Biochemist: The target is a core-binding (CB) domain-containing protein.
Target sequence: MLHARIEDRGKHSEYLLAVARARAADRTPPARYRVRWRDESGTSHSLIVPSPYLAAAMRVDIACGRAPLTLGDVVDRWSSLPVRSPRPGPPKFPNRRPLDRHVLPRLGRRLAITITRADVERLMSALHAEGQLSATTINSVLAALKRALEHGVRHGHLPSNPALGIRPIPRPA
Starting nanobody, numbered sequentially along the chain: QVQLVESGGGLVQAGGSLRLSCAASGFRFGSIGMAWYRQAPGKEREWVAAISYDGSDTKYADSVKGRFTISRDNAKNTVYLQMNSLKPEDTAVYYCYVKYSGEYWGQGTQVTVSA

Predicted complex (target, then binder):
Amino acid sequence: MLHARIEDRGKHSEYLLAVARARAADRTPPARYRVRWRDESGTSHSLIVPSPYLAAAMRVDIACGRAPLTLGDVVDRWSSLPVRSPRPGPPKFPNRRPLDRHVLPRLGRRLAITITRADVERLMSALHAEGQLSATTINSVLAALKRALEHGVRHGHLPSNPALGIRPIPRPA
Amino acid sequence: QVQLVESGGGLVQAGGSLRLSCAASGFRFGSIGMAWYRQAPGKEREWVAAISYDGSDTKYADSVKGRFTISRDNAKNTVYLQMNSLKPEDTAVYYCYVKYSGEYWGQGTQVTVSA
């Protein structure tokens, strides 16, 4: 059974000073909770998360033998919907191409629970600024990402959907 | 690189059983559903069975329902097809299959069922 530890950095004066500095400079403070564990291969892992609930959810998953999921894992599970009745033919899968082309190369190796709304907004802004994709295509990327993350929420892999409420880029008239 | 390697095929008499294995690597196996297809000589490749990433959902073609069982062992990155009550009509090359960002097939394993 894998064993995870949670450290509350908020009890350390160095951390409290870093928070005060970030706030004085109008920057995002450093995240408060560290989750540490060793996987079955013996490799040590460490992740800093902003929420005690998120840290606790990670510890439960790790203790149950469930490795923390990357965004790639969440997308893979979303696209692996339950198979259909054999009567109408082979199983059909959601269209994951927008994510494979434009999201996973950038964020796919990130642990899914670390993806923030700001990360998604930066991704959308980057795609727009690159000038290679239409507004319609960029909005398809956002829509697919929202659906994949919502699947992660419904299956208990995420506490909330970080893409929820992000508006599509306006289409030209 | 995605690799799918089937094994366990062979010659068996009608009414007999075989267990096929598909060892998988190069992708996030525990998060991706898998399927078995088969192709008889001179026929199109046809779907046989499918299994969800966690094994909680399975589906079968009508022609094999009740005789074949698909399963998976995510600790071993392996999908299985237990084939019971085999018929000469089950004679085919059996392929394991995955689709996630692309479509990937194994090289296949021959199953031959004699009368």
The structures and binding effects we discuss are all computed; they are plausible, but none has been measured. The first round makes one substitution, Ile51Trp in CDR2. Ile51 only brushes the target's Val83. What does the larger ring do?

Structural biologist: It is predicted to be strongly damaging, so the starting design remains the running best. The model finds no reliable placement for Trp51, which leaves no new contacts to read. Size is the likely problem: tryptophan is much bulkier than isoleucine, and the loop may not have room for it.

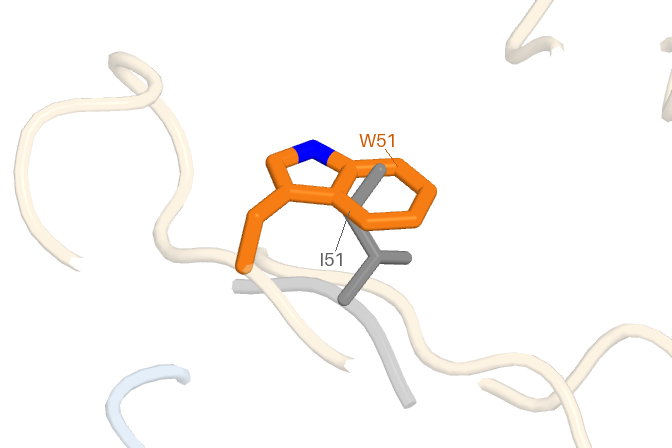
Close-up of Ile51Trp, with the old side chain in gray and the new one in orange; no target residue, which would be blue, is close enough to be drawn. Dashes in these pictures mark polar contacts in a single prediction; some don't hold up in repeat predictions, and the text doesn't count them.

Biochemist: The next round goes back to the starting design and combines Ser31Leu in CDR1, Tyr53Ile in CDR2 and Tyr100Phe in CDR3. Ser31 hydrogen-bonds to the target's Arg77, and its backbone bonds to Ser80. Tyr53 lies against Arg77, while Tyr100 contacts Arg96 and makes a backbone hydrogen bond to it. How does the trio fare?

Structural biologist: No clear change is predicted, and the starting design is kept. Leu31 swaps its polar contacts for packing against the target's Leu69 and Asp73. Ile53 still rests on Arg77, and Phe100 keeps the backbone bond to Arg96. New nonpolar contact may roughly offset the lost hydrogen bonds, though three substitutions at once can't be separated.

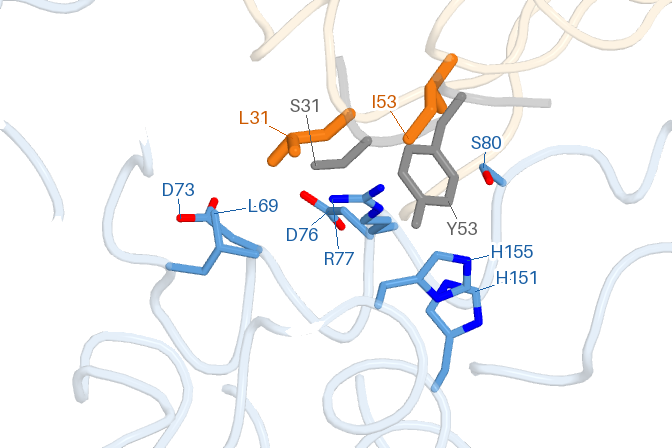
Close-up of Ser31Leu and Tyr53Ile, with target residues including Leu69, Asp73, Arg77 and Ser80.

Biochemist: Now two CDR1 substitutions on the starting design, Arg28His and Gly33Ala. Arg28 forms salt bridges with the target's Asp73 and Asp76 but sits close to the like-charged Arg96. Gly33 offers only a backbone hydrogen bond to Ser80. Does the pair help or hurt?

Structural biologist: The pair brings a predicted gain and becomes the running best. His28 hydrogen-bonds to Asp73, Ala33 packs against Ser80 and Phe93, and the whole pose shifts a little. Less repulsion from Arg96 is one possible reason, but Ala33's added contact is another, and this round can't tell them apart.

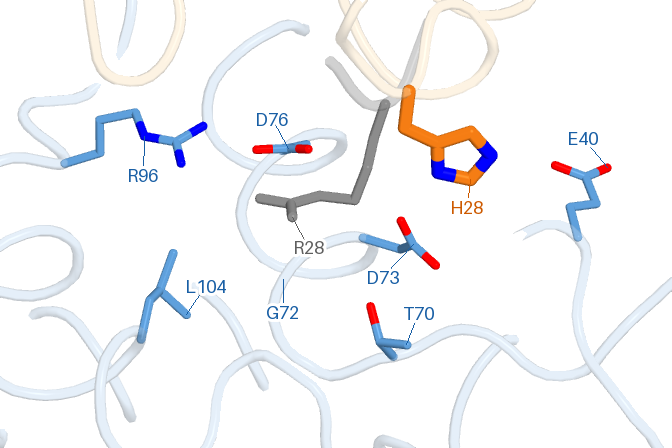
Close-up of Arg28His, with target residues including Asp73, Asp76 and Arg96.

Biochemist: With His28 and Ala33 in place, the next round changes one residue, Ser31Asn. Ser31 hydrogen-bonds to Arg77 through both its side chain and its backbone. What does asparagine do there?

Structural biologist: Asn31 is predicted to bind better, and it joins the running best. It hydrogen-bonds to both Asp73 and Arg77 and also packs against Asp76. As the only substitution, it can take the credit. Its longer, uncharged polar side chain probably suits a patch where acidic and basic residues lie side by side.

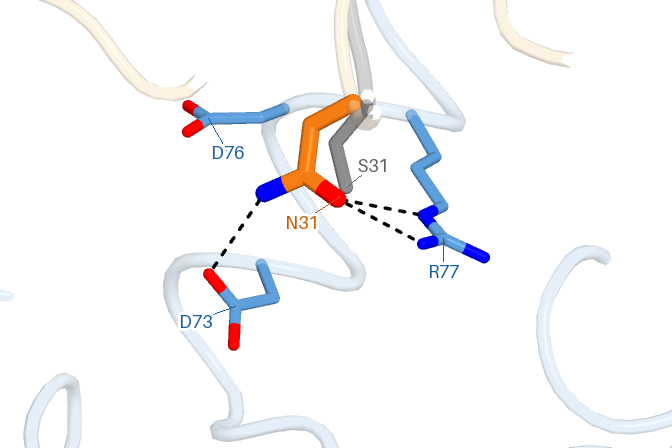
Close-up of Ser31Asn, with the target's Asp73, Asp76 and Arg77.

Biochemist: Next come Ser52Arg and Lys59Phe in CDR2, with Ser101Asp in CDR3. In the running best, Ser52 packs against Val83. Lys59's side chain hydrogen-bonds to the backbone of Arg87 and Gly89 and lies on Pro91. Ser101 is only marginally near Arg96 and Asp100. What is the result?

Structural biologist: A large predicted loss, so none of the three is carried forward. The model gives no dependable position for the new side chains. One plausible factor is that phenylalanine can't replace the hydrogen bonds made by Lys59's side chain, but the round doesn't isolate it.

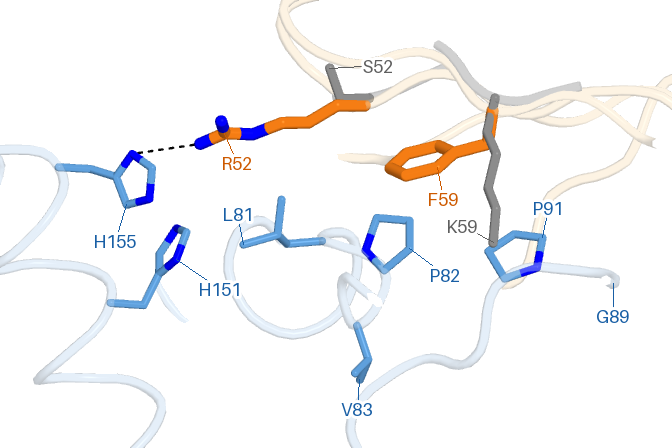
Close-up of Lys59Phe and Ser52Arg, with target residues including Leu81, Pro82, Gly89 and Pro91.

Biochemist: The next pair is in CDR3: Lys99Leu and Tyr100Val. Lys99 grazes Ser80, and Tyr100 lightly touches Asp76 and Arg96. With so little contact to lose, does it matter?

Structural biologist: According to the prediction, it matters a great deal: binding is far worse, and the running best is unchanged. Again there is no trustworthy pose to compare. The slight contacts of the old residues don't explain a drop this large.

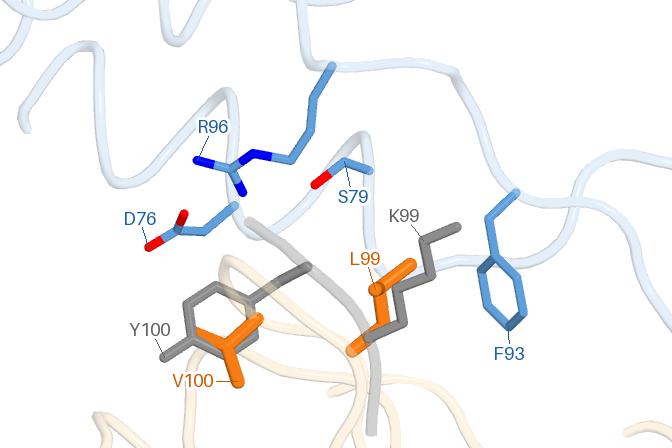
Close-up of Tyr100Val and Lys99Leu, with the target's Asp76, Ser79, Phe93 and Arg96.

Biochemist: The next round spans three loops: Ile32Phe, Asp57Val and Tyr100Gly. Ile32 packs against Asp76. Asp57 has a salt bridge with Arg84 and also touches Val83. Tyr100 still makes only its light contacts with Asp76 and Arg96. What happens when all three change?

Structural biologist: Together they are predicted to be advantageous, and all three are carried forward. Phe32 stays on Asp76, Val57 moves onto Pro82, and Gly100 barely reaches Arg96. Elsewhere, Tyr53 gains a backbone-to-backbone hydrogen bond with Ser80. Nonpolar packing on Pro82 may make up for the lost salt bridge, but the gain belongs to the set.

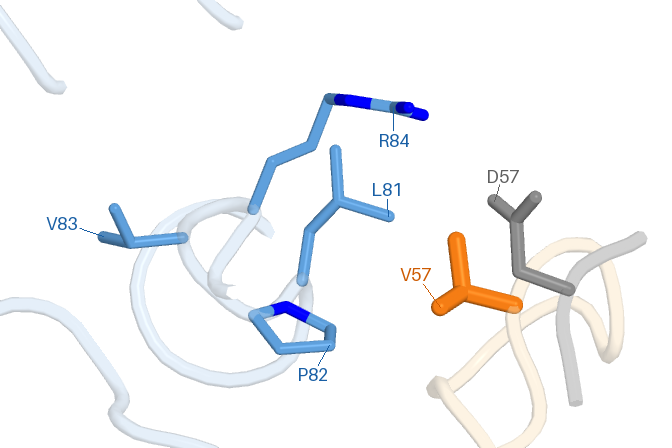
Close-up of Asp57Val, with the target's Leu81, Pro82, Val83 and Arg84.

Biochemist: On that new running best, Ser52Gly is paired with Ser101Gly. Ser52 now packs against Leu81, and Ser101 only skims Asp100. What does trimming both side chains do?

Structural biologist: The pair is predicted to be tolerated, with no clear change, so the running best keeps both serines. Gly52 only grazes Ser80 and Pro82, and Gly101 has no steady contact. Val57 picks up Leu81, while His28 loses its hydrogen bond to Asp73. The removed side chains were small and made few contacts, which may be why little changes.

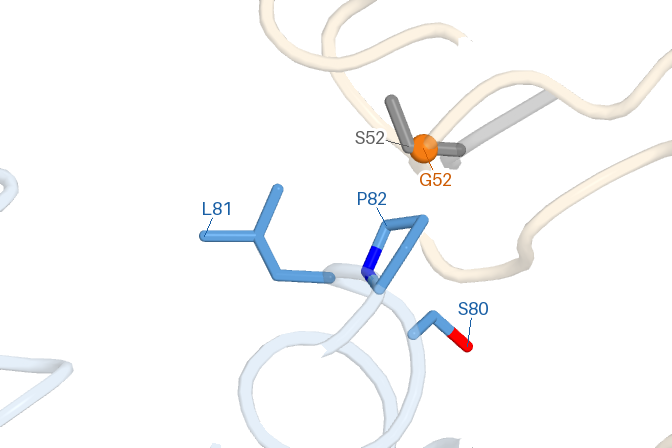
Close-up of Ser52Gly, with the target's Ser80, Leu81 and Pro82.

Biochemist: Position 52 changes again, this time as Ser52Asn, alongside Gly100Leu and Ser101Gly. Ser52 packs on Leu81, whereas Gly100 and Ser101 hardly meet the target. Is this set better?

Structural biologist: No, it is predicted to bind worse and is set aside. Asn52 still packs on Leu81, but neither Leu100 nor Gly101 has a steady target contact, and Tyr53 loses its backbone bond to Ser80. That lost bond may contribute, though its cause can't be pinned on one substitution.

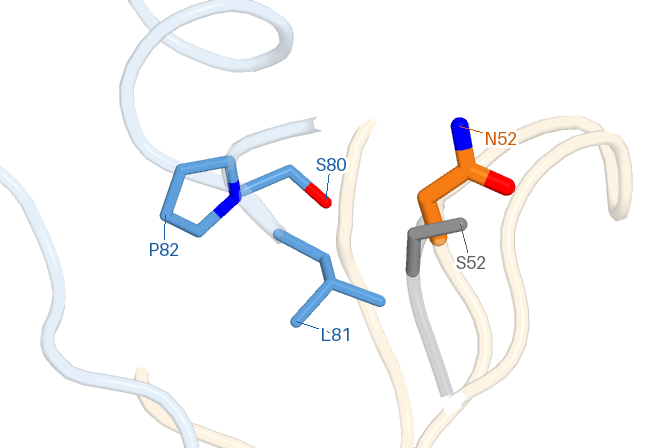
Close-up of Ser52Asn, with the target's Ser80, Leu81 and Pro82.

Biochemist: Then Ser52Leu is tried alone on the running best. Since Ser52 already packs on Leu81, does a larger nonpolar side chain strengthen that contact?

Structural biologist: The prediction is a severe loss, and serine stays. Leu52 does pack on Leu81, and new contacts even appear elsewhere. But Ala33 loses Phe93, Ala50 loses Pro91, and Tyr53 loses its backbone bond to Ser80. The added bulk probably disturbs how the neighboring residues sit.

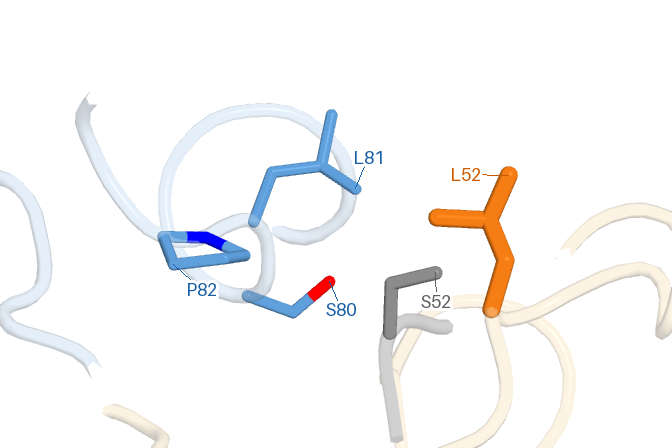
Close-up of Ser52Leu, with the target's Ser80, Leu81 and Pro82.

Biochemist: The next round pairs His28Val with Ser52Asn. His28 hydrogen-bonds to Asp73, and Ser52 packs on Leu81. What follows?

Structural biologist: A predicted loss, so the running best stands. Val28 makes no steady target contact, while Asn52 keeps Leu81. Tyr53 loses both its packing and its backbone bond at Ser80. Valine can't form a side-chain hydrogen bond with Asp73, which is a likely part of the cost, though Asn52 may add to it.

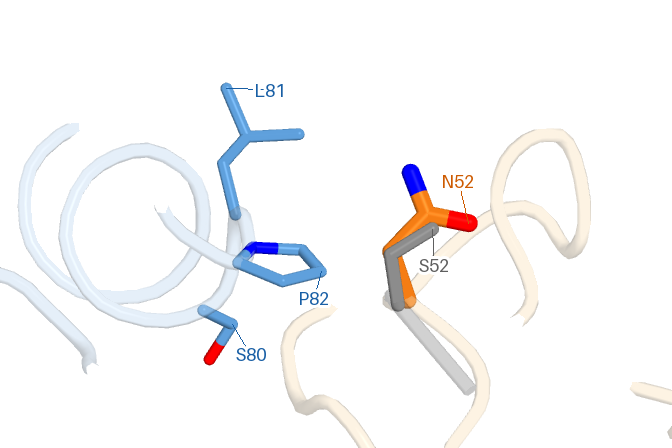
Close-up of Ser52Asn, with the target's Ser80, Leu81 and Pro82.

Biochemist: Three substitutions follow: Asn31Phe, Ala33Gly and Asp54Leu. Asn31 hydrogen-bonds to Asp73 and Arg77, and its backbone bonds to Ser80. Ala33 packs on Ser80 and Phe93, and Asp54 barely meets Leu81. How does this set do?

Structural biologist: It is predicted to be highly damaging, and nothing is carried over. No credible pose emerges. Phenylalanine has no polar group in its side chain to replace Asn31's hydrogen bonds, which may be a large part of it, but the other two substitutions can't be excluded.

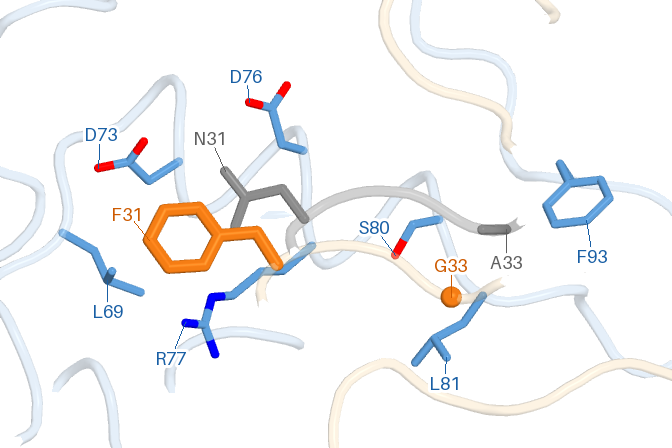
Close-up of Asn31Phe and Ala33Gly, with target residues including Asp73, Arg77, Ser80 and Phe93.

Biochemist: Now Asn31Ser, which restores the original residue, comes with Phe32Ala. Asn31 has the contacts just described, and Phe32 packs on Asp76. What is the effect?

Structural biologist: Binding is predicted to be much worse, and the running best is kept. Ser31 still hydrogen-bonds to Arg77 but no longer to Asp73, and Ala32 only skims Ser80. Both side chains are smaller, so lost contact is the likely reason, with the shares unknown.

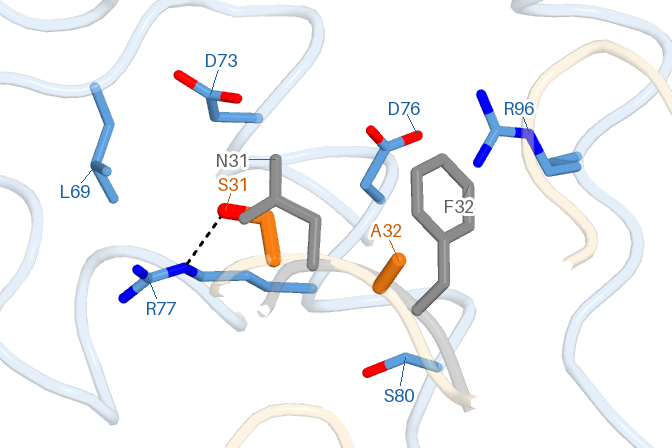
Close-up of Asn31Ser and Phe32Ala, with target residues including Asp73, Asp76, Arg77 and Ser80.

Biochemist: Another round changes position 31, as Asn31Asp, together with Lys59Leu. Asn31 bridges Asp73 and Arg77, while Lys59's side chain bonds to the backbone of Arg87 and Gly89. Does a negative charge help at 31?

Structural biologist: The pair is predicted to be far worse, so it is dropped. Asp31 gains a salt bridge with Arg77 but lies close to Asp73 and Asp76, which carry the same charge. Leu59 packs on Pro82 and Pro91 without the old hydrogen bonds. Charge repulsion at 31 is a reasonable suspect, as is the loss of Lys59.

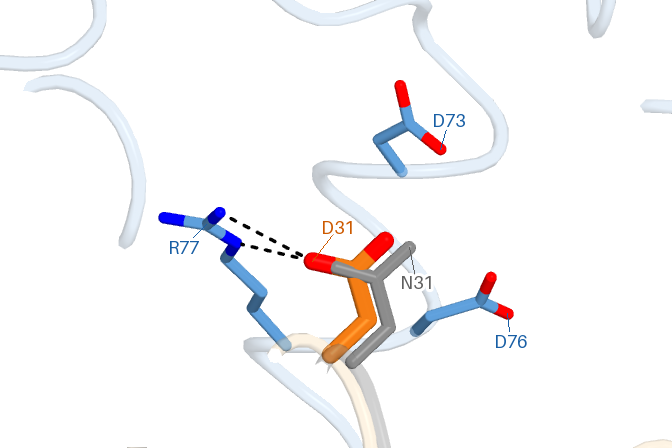
Close-up of Asn31Asp, with the target's Asp73, Asp76 and Arg77.

Biochemist: Next is Phe32Tyr with Ala33Gly. Phe32 packs on Asp76. Ala33 packs on Ser80 and Phe93 and bonds to Ser80 through its backbone. Does the added hydroxyl pay off?

Structural biologist: Not in this pairing: a heavy loss is predicted, and the running best is unchanged. Tyr32 does gain a hydrogen bond to Asp76, but Gly33 barely meets Ser80, and Tyr53 and Val57 lose contacts too. Removing Ala33's methyl group may cost more than the new bond returns, although the two substitutions aren't separated.

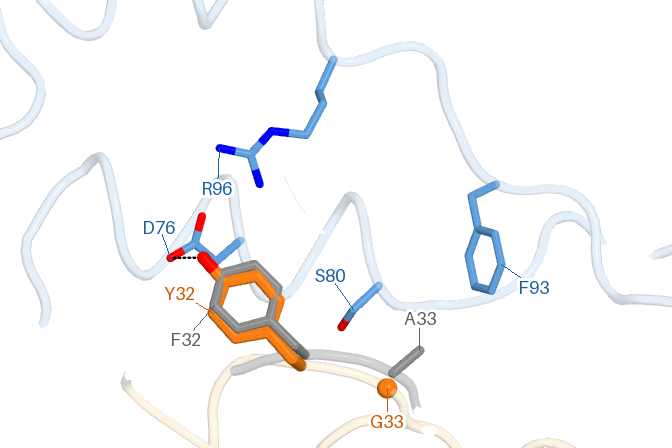
Close-up of Phe32Tyr and Ala33Gly, with the target's Asp76, Ser80, Phe93 and Arg96.

Biochemist: Which design stands at the end?

Structural biologist: The one carrying Arg28His, Ser31Asn, Ile32Phe, Gly33Ala, Asp57Val and Tyr100Gly. It is predicted to bind far better than the start, though whether it really binds is unknown.
Final design: QVQLVESGGGLVQAGGSLRLSCAASGFHFGNFAMAWYRQAPGKEREWVAAISYDGSVTKYADSVKGRFTISRDNAKNTVYLQMNSLKPEDTAVYYCYVKGSGEYWGQGTQVTVSA

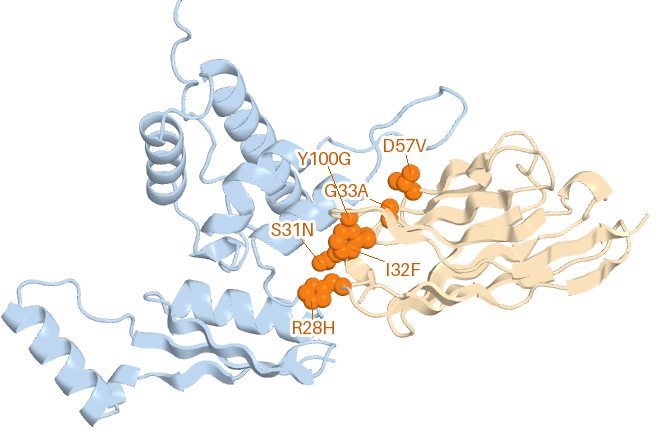
The whole final complex, with the target in pale blue, the binder in pale orange and the side chains that differ from the start as orange spheres.

Biochemist: So what does this target want from a binder?

Structural biologist: The predictions favor an uncharged polar side chain at 31, facing Asp73, Asp76 and Arg77. Asparagine over serine is the clearest lesson, because it was tested alone; aspartate and phenylalanine appear only in losing combinations. At 28, histidine bonding to Asp73 looks favorable, and at 33, alanine against Ser80 and Phe93. Phenylalanine at 32 looks suitable beside Asp76. All three rest on combined rounds.

In CDR2, the predictions favor a small residue at 52: leucine alone is very costly, and glycine is tolerated in a pair. Valine at 57 suits Pro82, and lysine at 59 appears worth keeping for its bonds to the target's backbone. Tyr53 makes many contacts in the final model, including a hydrogen bond to His151, but its only replacement came before that pose formed. Trp47, on Gly89, Pro90 and Pro91, was never varied.

What to avoid, then, is bulk at 51 or 52 and, more tentatively, negative charge at 31 or the loss of Lys59. CDR3 remains unclear: glycine at 100 belongs to a winning set, but its contacts don't show why.